# Editing a nanobody against muconolactone D-isomerase

Target, muconolactone D-isomerase: MREFLVEITTTVPEGTDPAEVDRRRAAEAVRAAELAAAGNLVRLWRPVGELRSIGVWRAADEAELHEKVLGTLPLRPWMTPTVTPLESHPNDPARVDGSR

Starting nanobody (VHH): DVQLVESGGGLVQAGGSLRLSCAASGFTFRYDWVYWGRQAPGKGREWVSDINVDGSIAYYASSVKGRFTISRDNAKNTLYLQMNNLKPEDTALYYCVKPQRRNGRPISVWGQGTQVTVSS

Predicted starting complex, target first:
Amino acid sequence: MREFLVEITTTVPEGTDPAEVDRRRAAEAVRAAELAAAGNLVRLWRPVGELRSIGVWRAADEAELHEKVLGTLPLRPWMTPTVTPLESHPNDPARVDGSR
Amino acid sequence: DVQLVESGGGLVQAGGSLRLSCAASGFTFRYDWVYWGRQAPGKGREWVSDINVDGSIAYYASSVKGRFTISRDNAKNTLYLQMNNLKPEDTALYYCVKPQRRNGRPISVWGQGTQVTVSS
């Protein structure tokens, strides 16, 4: 699996029923937990003082990331994701061997 | 440039049907999102429906649920809205909307819209 830095801002469309927003956010939490259990969502943060998310995601490639991972999130229609492919840095403290 | 071109609107009697199309260009449609909105004269904008990228999960405003069906054709870069059992309160300018980012800020790109008029 490849890793990606994904930055997401979510904008609720004007005139959306607040109850629908609440239902979508609840469904989002459920789907995010499923993706974490499947190994697709590794870490997720919110920058201090900002209303966006930053996360580490895994998929076979960028097409799968968009279509089968991010595209399955209930809030995806309202998101503007930015995706940066990642590779291991030589000084990454999480490295487990010399293969990198 | 992102372009969204709606079609399929018209005048129809209550109980009738129309099918709207939104032809999209200037982005990778199968990775990204376009949703349907509408605006009646003198009223605010209203989100109507959206659908996930592979077309398997759709969402609807409560006012149209059971009457409208959204679909997408990723090979043709087109979003559809099948509208059945139309009511006078469905009279509006219907447009597709694409969220995107400009200079780090979220913005929306709007199509010109297609007019739907439902007479009683």
């Amino acid at each position: 699996m490849r890793e990606f830095l994904v930055e997401i801002t979510t904008t609720v469309p004007e005139g959306t029923d607040p109850a629908e927003v609440d239902r979508r956010r609840a469904a989002e939490a459920v789907r995010a937990a499923e993706l974490a259990a499947a190994g697709n969502l590794v870490r997720l943060w919110r920058p201090v003082g900002e209303l966006r998310s930053i996360g580490v995601w895994r998929a076979a490639d960028e097409a799968e990331l968009h279509e089968k991972v991010l595209g399955t999130l209930p809030l995806r229609p309202w998101m503007t994701p930015t995706v940066t492919p990642l590779e291991s840095h030589p000084n990454d403290p999480a490295r487990v061997d010399g293969s990198r | 440039d992102v372009q969204l071109v709606e079609s399929g609107g018209g005048l129809v009697q209550a109980g009738g049907s129309l099918r709207l199309s939104c032809a999209a260009s200037g982005f990778t449609f199968r990775y990204d999102w376009v949703y349907w909105g509408r605006q009646a004269p003198g009223k605010g904008r209203e989100w109507v429906s959206d659908i996930n990228v592979d077309g398997s999960i759709a969402y609807y405003a409560s006012s149209v649920k059971g009457r409208f069906t959204i679909s997408r054709d990723n090979a043709k870069n087109t979003l559809y809205l099948q509208m059945n059992n139309l009511k006078p309160e469905d009279t509006a300018l219907y447009y597709c909307v694409k969220p995107q980012r400009r200079n780090g800020r979220p913005i929306s790109v709007w199509g010109q819209g297609t007019q739907v008029t439902v007479s009683s």

The site spanned helices, a loop and an adjoining strand. In the binder's CDR1, Arg30 and Asp32 formed salt bridges with target Glu67 and Arg76, while CDR2's Asp50 paired with target Arg24. Framework Arg45 and Trp47 lay against the target loop around Pro13 and Glu14, and CDR3's Arg101 reached the target strand at Thr9.

All structures and outcomes here came from computational prediction, with nothing measured in an assay. Residues are numbered sequentially along each chain, not by an antibody scheme. Every edit was made in the binder, and each variant was compared with the parent sequence, the best design up to that point.

## Y35K

Tyr35 in CDR1, which rested against target Pro13, became lysine. Computed binding went down, and the edit was dropped. The variant could not be placed reliably on the target, so its contacts were unknown. A charged amine was probably a poor partner for the nonpolar proline ring.

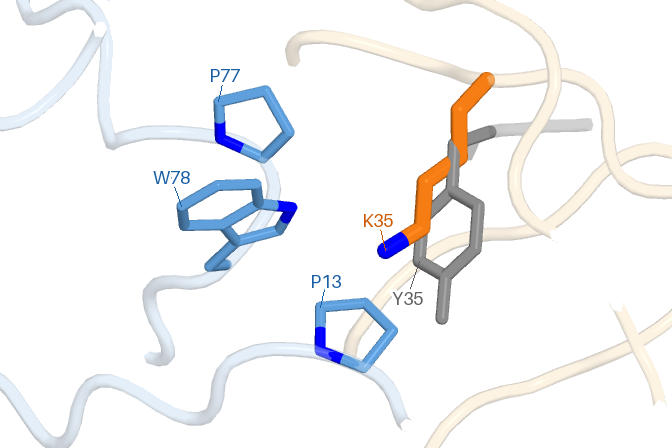
Y35K beside target Pro13, Pro77 and Trp78, with the old side chain in gray, the new one in orange and target residues in blue. Throughout, dashed lines are the polar contacts of just the one model drawn; the discussion ignores those that don't recur across predictions.

## N52L

Asn52 in CDR2, which only grazed target Gly71, became leucine. The edit was predicted to improve binding and was carried forward. Leu52 packed against target Thr72 and Pro77. Elsewhere, binder Arg101 gained a hydrogen bond to target Thr82, and binder Val53 lost contact with target Glu67 and Gly71. Leucine likely covered a patch of nonpolar surface that the polar amide had left unused.

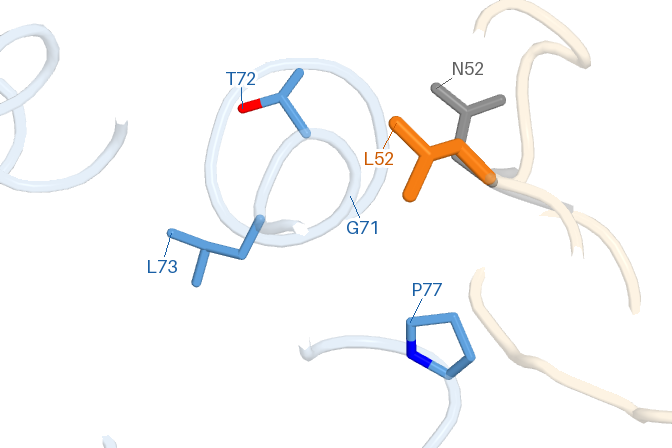
N52L with target Gly71, Thr72, Leu73 and Pro77.

## R101T

Threonine replaced Arg101, which hydrogen-bonded to target Thr82 and the backbone of Thr80. Computed binding was essentially unchanged, and the parent sequence stayed. Thr101 sat against target Thr80 and made neither bond. Those bonds may have contributed little, as is common where water competes for the same groups.

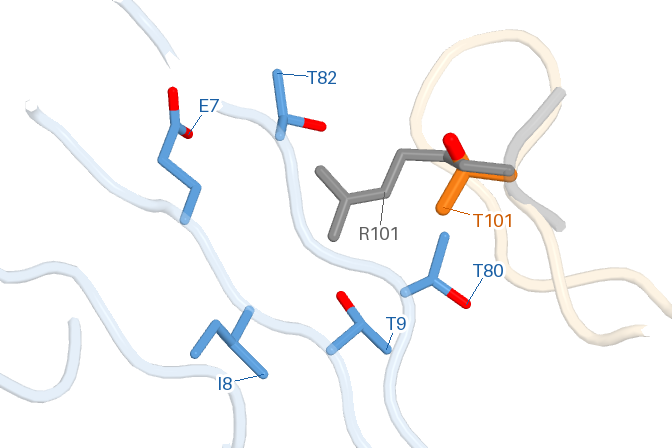
R101T near target Thr9, Thr80 and Thr82.

## D50W + R101Y

Asp50 became tryptophan and Arg101 became tyrosine. The aspartate had formed a salt bridge with target Arg24, touched Pro77 and hydrogen-bonded to Trp78, while the arginine had bonded to target Thr80 and Thr82. The variant was expected to be a far weaker binder and was discarded. No dependable binding arrangement emerged. Replacing a small, well-paired acid with a bulky ring was a plausible cause, although this variant could not separate the two edits.

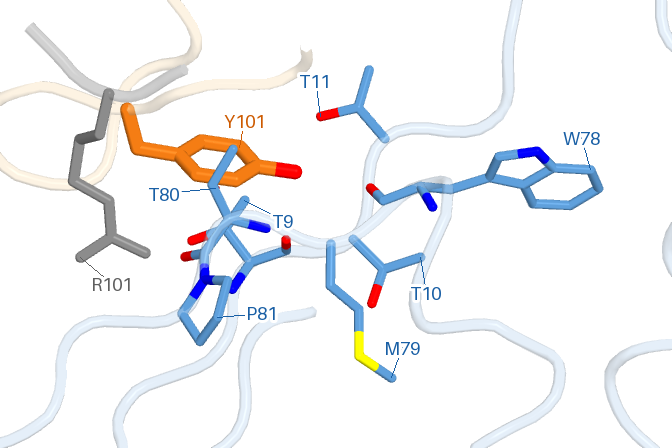
R101Y, with the variant laid onto the earlier design's pose, near target Thr9, Thr11, Trp78 and Thr80.

## Q100M

Gln100 in CDR3, in marginal contact with target Thr80, became methionine. This variant was superior by the score and became the parent sequence. Met100 still only brushed Thr80, while binder Tyr35 gained packing against target Trp78. The contacts at position 100 did not explain the gain, though a small shift in how the loop sat was possible.

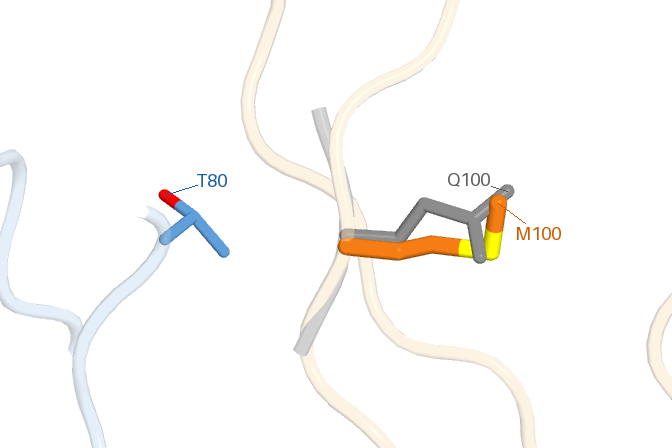
Q100M next to target Thr80.

## R101L

Arg101, now hydrogen-bonded to target Thr9, Thr82 and the Thr80 backbone and also packed against Thr80, became leucine. Predicted binding held level, so the edit was not adopted. Leu101 kept only the Thr80 packing, and binder Pro99 also came to touch that residue. Nonpolar contact with the strand seemed about as useful as arginine's polar network.

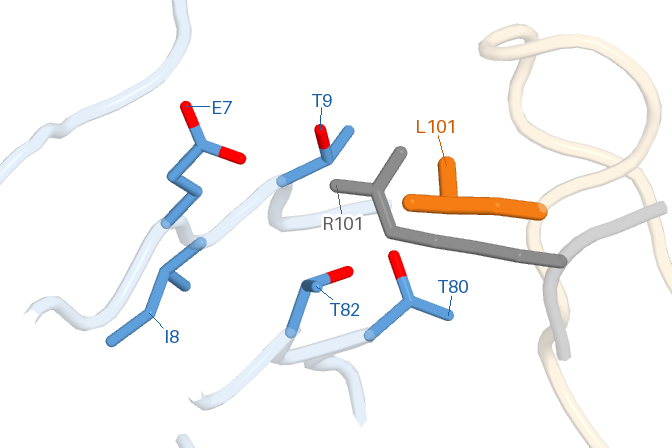
R101L alongside target Thr9, Thr80 and Thr82.

## R101Y

The same Arg101, with its bonds to target Thr9, Thr80 and Thr82, was changed to tyrosine alone. The edit was predicted to impair binding and was set aside. Tyr101 kept a hydrogen bond to Thr9 and packing against Thr80, but binder Tyr35 lost its contact with target Trp78. Since threonine and leucine had given up the hydrogen bonds without penalty, the rigid ring was a likelier problem than the missing bonds.

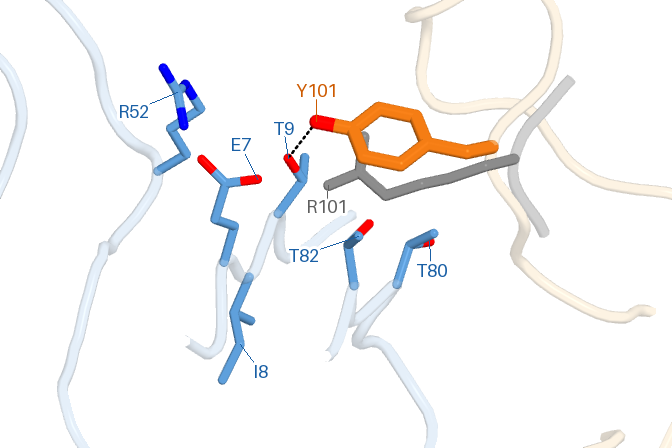
R101Y among target Glu7, Thr9, Arg52, Thr80 and Thr82.

## D50Q

Glutamine replaced Asp50, the partner of target Arg24, Pro77 and Trp78. Computed binding fell steeply, and the parent sequence was retained. The prediction gave no trustworthy placement. Glutamine can still form hydrogen bonds, but it is longer and neutral, so this position probably needed aspartate's charge, its short reach or both. That reading also fitted the earlier variant containing D50W.

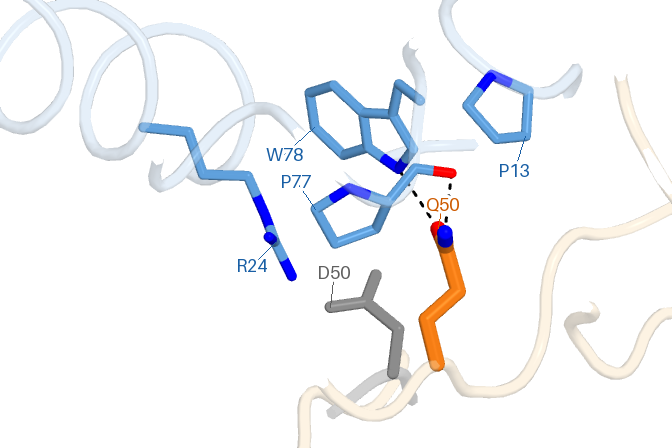
D50Q with target Pro13, Arg24, Pro77 and Trp78.

## P99V

Pro99 in CDR3, which lay against target Trp78, became valine. The variant was inferior by the score and was not kept. Val99 touched target Thr80 instead of Trp78, and binder Val53 regained contact with target Gly71. Proline rings pack well on aromatic side chains and restrain the backbone, and losing either property could have mattered.

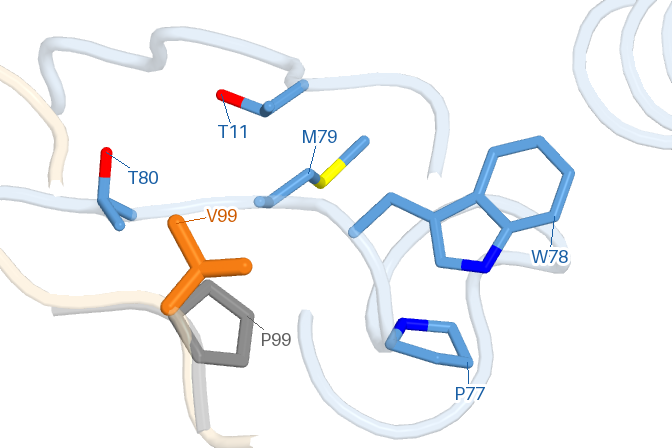
P99V near target Thr11, Trp78 and Thr80.

## Y31S + Y35W

Tyr31 became serine and Tyr35 became tryptophan. Tyr31 had covered target Ala63, His66 and Glu67 and made a backbone hydrogen bond to Arg76, while Tyr35 had touched target Pro13 and Trp78. The pair was predicted to impair binding, and neither edit was kept.

Ser31 retained only the His66 and Glu67 contacts, and Trp35 only Pro13. Binder Arg45 and Tyr59 lost their packing against target Glu14 and Pro74, respectively, although binder Val53 regained target Glu67 and Gly71. Reduced coverage of the helix or extra bulk near the loop could each have been responsible.

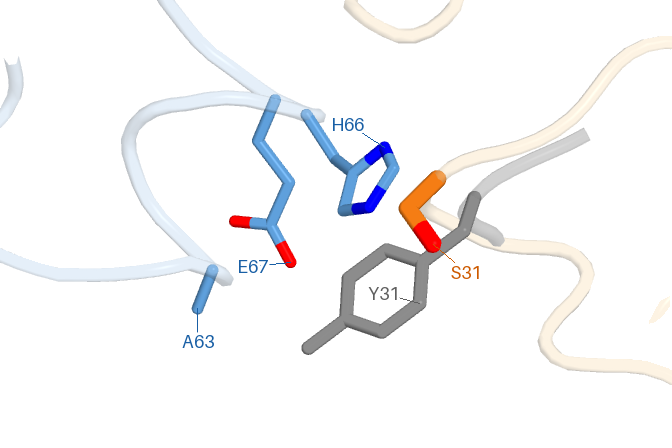
Y31S against target Ala63, His66 and Glu67.

## R101I + P106H

Isoleucine replaced Arg101, which bonded to target Thr9, Thr80 and Thr82, and histidine replaced CDR3's Pro106, which leaned on target Thr9. Computed binding went down, leaving the parent sequence in place. Ile101 packed against Thr80, while His106 kept the Thr9 packing and hydrogen-bonded to Thr9 and Thr80. Despite those new bonds, losing proline's rigidity or adding a β-branched side chain may have disturbed the loop. Neither edit was tested alone.

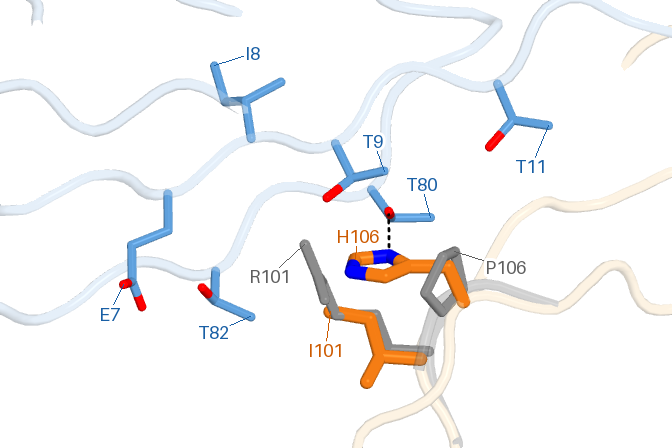
R101I + P106H with target Thr9, Thr11, Thr80 and Thr82.

## L52N

Leu52, seated on target Thr72 and Pro77, was returned to asparagine. The variant was expected to be a weaker binder, so leucine stayed. Asn52 again only skimmed target Gly71, which binder Val53 now also contacted. The reversal supported the idea that nonpolar coverage of Thr72 and Pro77 was useful.

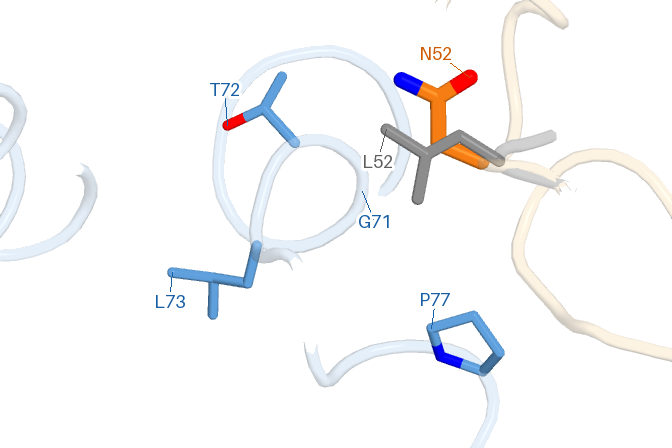
L52N beside target Gly71, Thr72, Leu73 and Pro77.

## W33M

Trp33 in CDR1, which spread across target Gly71, Arg76 and Pro77, became methionine. Computed binding went up, and the edit joined the parent sequence. Met33 kept the Arg76 and Pro77 contacts but left Gly71, while binder Val53 settled against target Glu67 and Gly71. A slimmer, flexible side chain may have let the neighboring CDR2 fit the helix more closely.

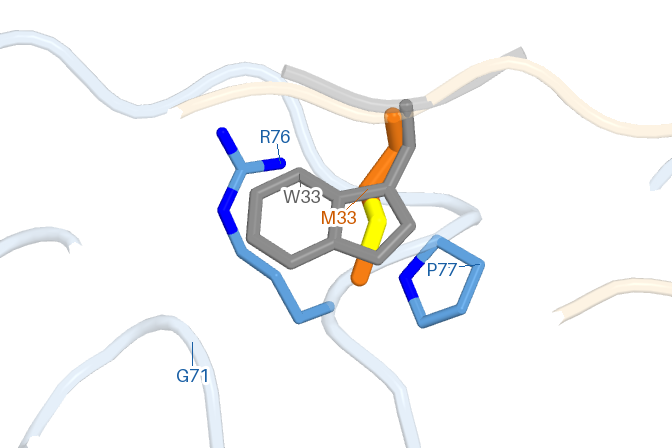
W33M with target Gly71, Arg76 and Pro77.

## Y59E

Tyr59 in CDR2, packed against target Arg24 and Pro74, became glutamate. The edit was predicted to impair binding severely and was rejected. Glu59 formed a salt bridge with target Arg23 and still touched Arg24, but it lost Pro74 and sat close to target Glu20. Repulsion between the acids and the loss of aromatic packing probably outweighed the new ion pair.

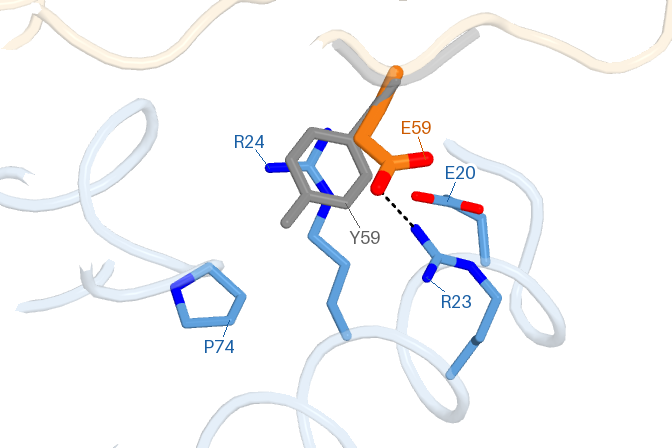
Y59E among target Glu20, Arg23, Arg24 and Pro74.

## M33G + R101L

Met33, which touched target Arg76 and Pro77, became glycine, and Arg101, bonded to target Thr9, Thr80 and Thr82, became leucine. The variant was expected to be a stronger binder, and both edits were carried forward.

Gly33 hardly reached Arg76 and Pro77, and Leu101 packed against Thr9 and Thr80. Backbone hydrogen bonds appeared from binder Pro99 and Met100 to target Thr80, and between binder Trp47 and target Gly15. Binder Val53 lost target Glu67. Smaller side chains may have let the backbones approach more closely. The earlier neutral result for R101L hinted at a role for glycine, but it came from a different parent sequence, so the credit remained with the pair.

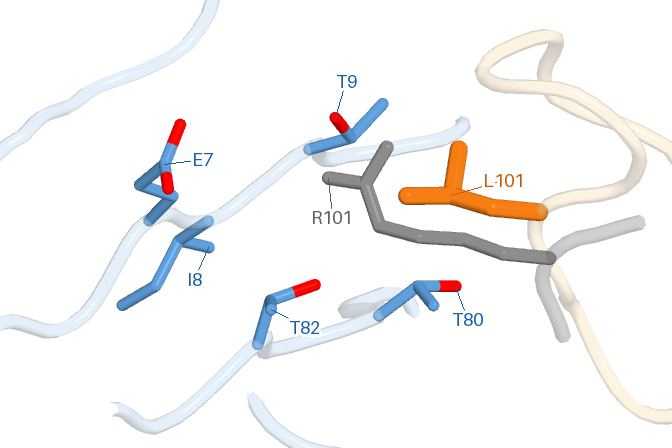
R101L near target Glu7, Thr9, Thr80 and Thr82.

## Y35S

Serine replaced Tyr35, which rested on target Pro13. The variant was about equal by the score, and the parent sequence stood. Ser35 made only faint contact with target Pro13, Pro77 and Trp78, and a backbone hydrogen bond between binder Trp47 and target Glu14 was lost. The ring appeared dispensable in this background, suggesting that lysine's earlier penalty may have come from its charge or shape.

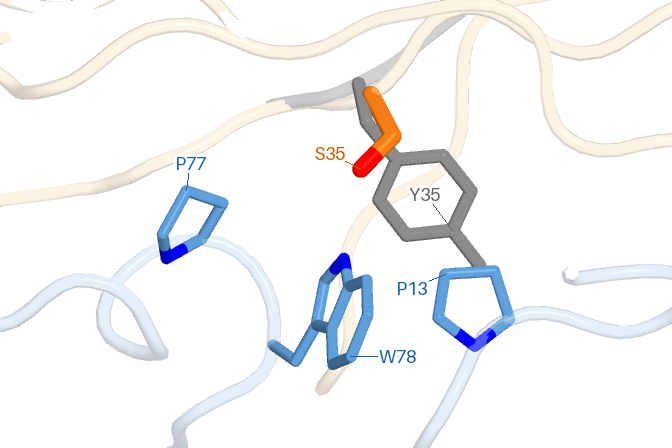
Y35S beside target Pro13, Pro77 and Trp78.

## The resulting design and what the target favored

The best design carried W33G + N52L + Q100M + R101L. It was predicted to bind far better than the starting nanobody, with a confidently modelled interface.

Final sequence: DVQLVESGGGLVQAGGSLRLSCAASGFTFRYDGVYWGRQAPGKGREWVSDILVDGSIAYYASSVKGRFTISRDNAKNTLYLQMNNLKPEDTALYYCVKPMLRNGRPISVWGQGTQVTVSS

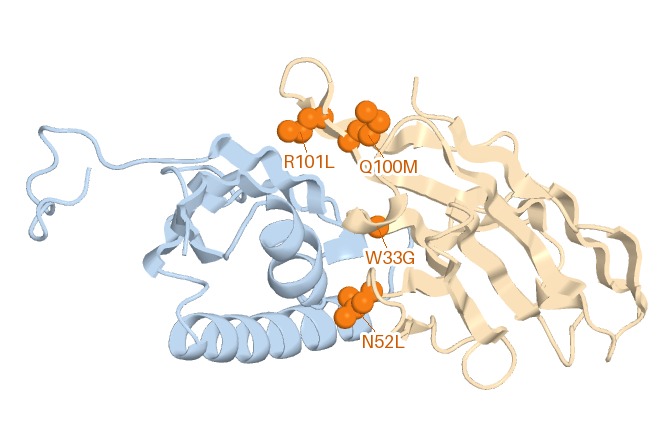
The whole final complex, with the target in pale blue, the binder in pale orange and side chains that differ from the start as orange spheres.

The predictions most strongly favored a short acid at binder position 50, facing target Arg24 and Trp78, and tyrosine over glutamate at 59, against target Arg24 and Pro74. They also favored leucine at 52 over target Thr72 and Pro77, proline at 99 on target Trp78, and methionine at 100 for unclear reasons. Position 33 did better with less bulk than tryptophan. Position 101 accepted arginine, threonine or leucine, and 35 accepted tyrosine or serine. The salt bridges from binder Arg30 and Asp32 persisted but were never tested, and binder Tyr31 was edited only in a pair.

The predictions argued against replacing binder Asp50, placing an acid near target Glu20, or putting lysine at binder position 35 or tyrosine at 101. Overall, they favored a preserved charge pair surrounded by close, uncrowded packing over simply adding side-chain hydrogen bonds or salt bridges.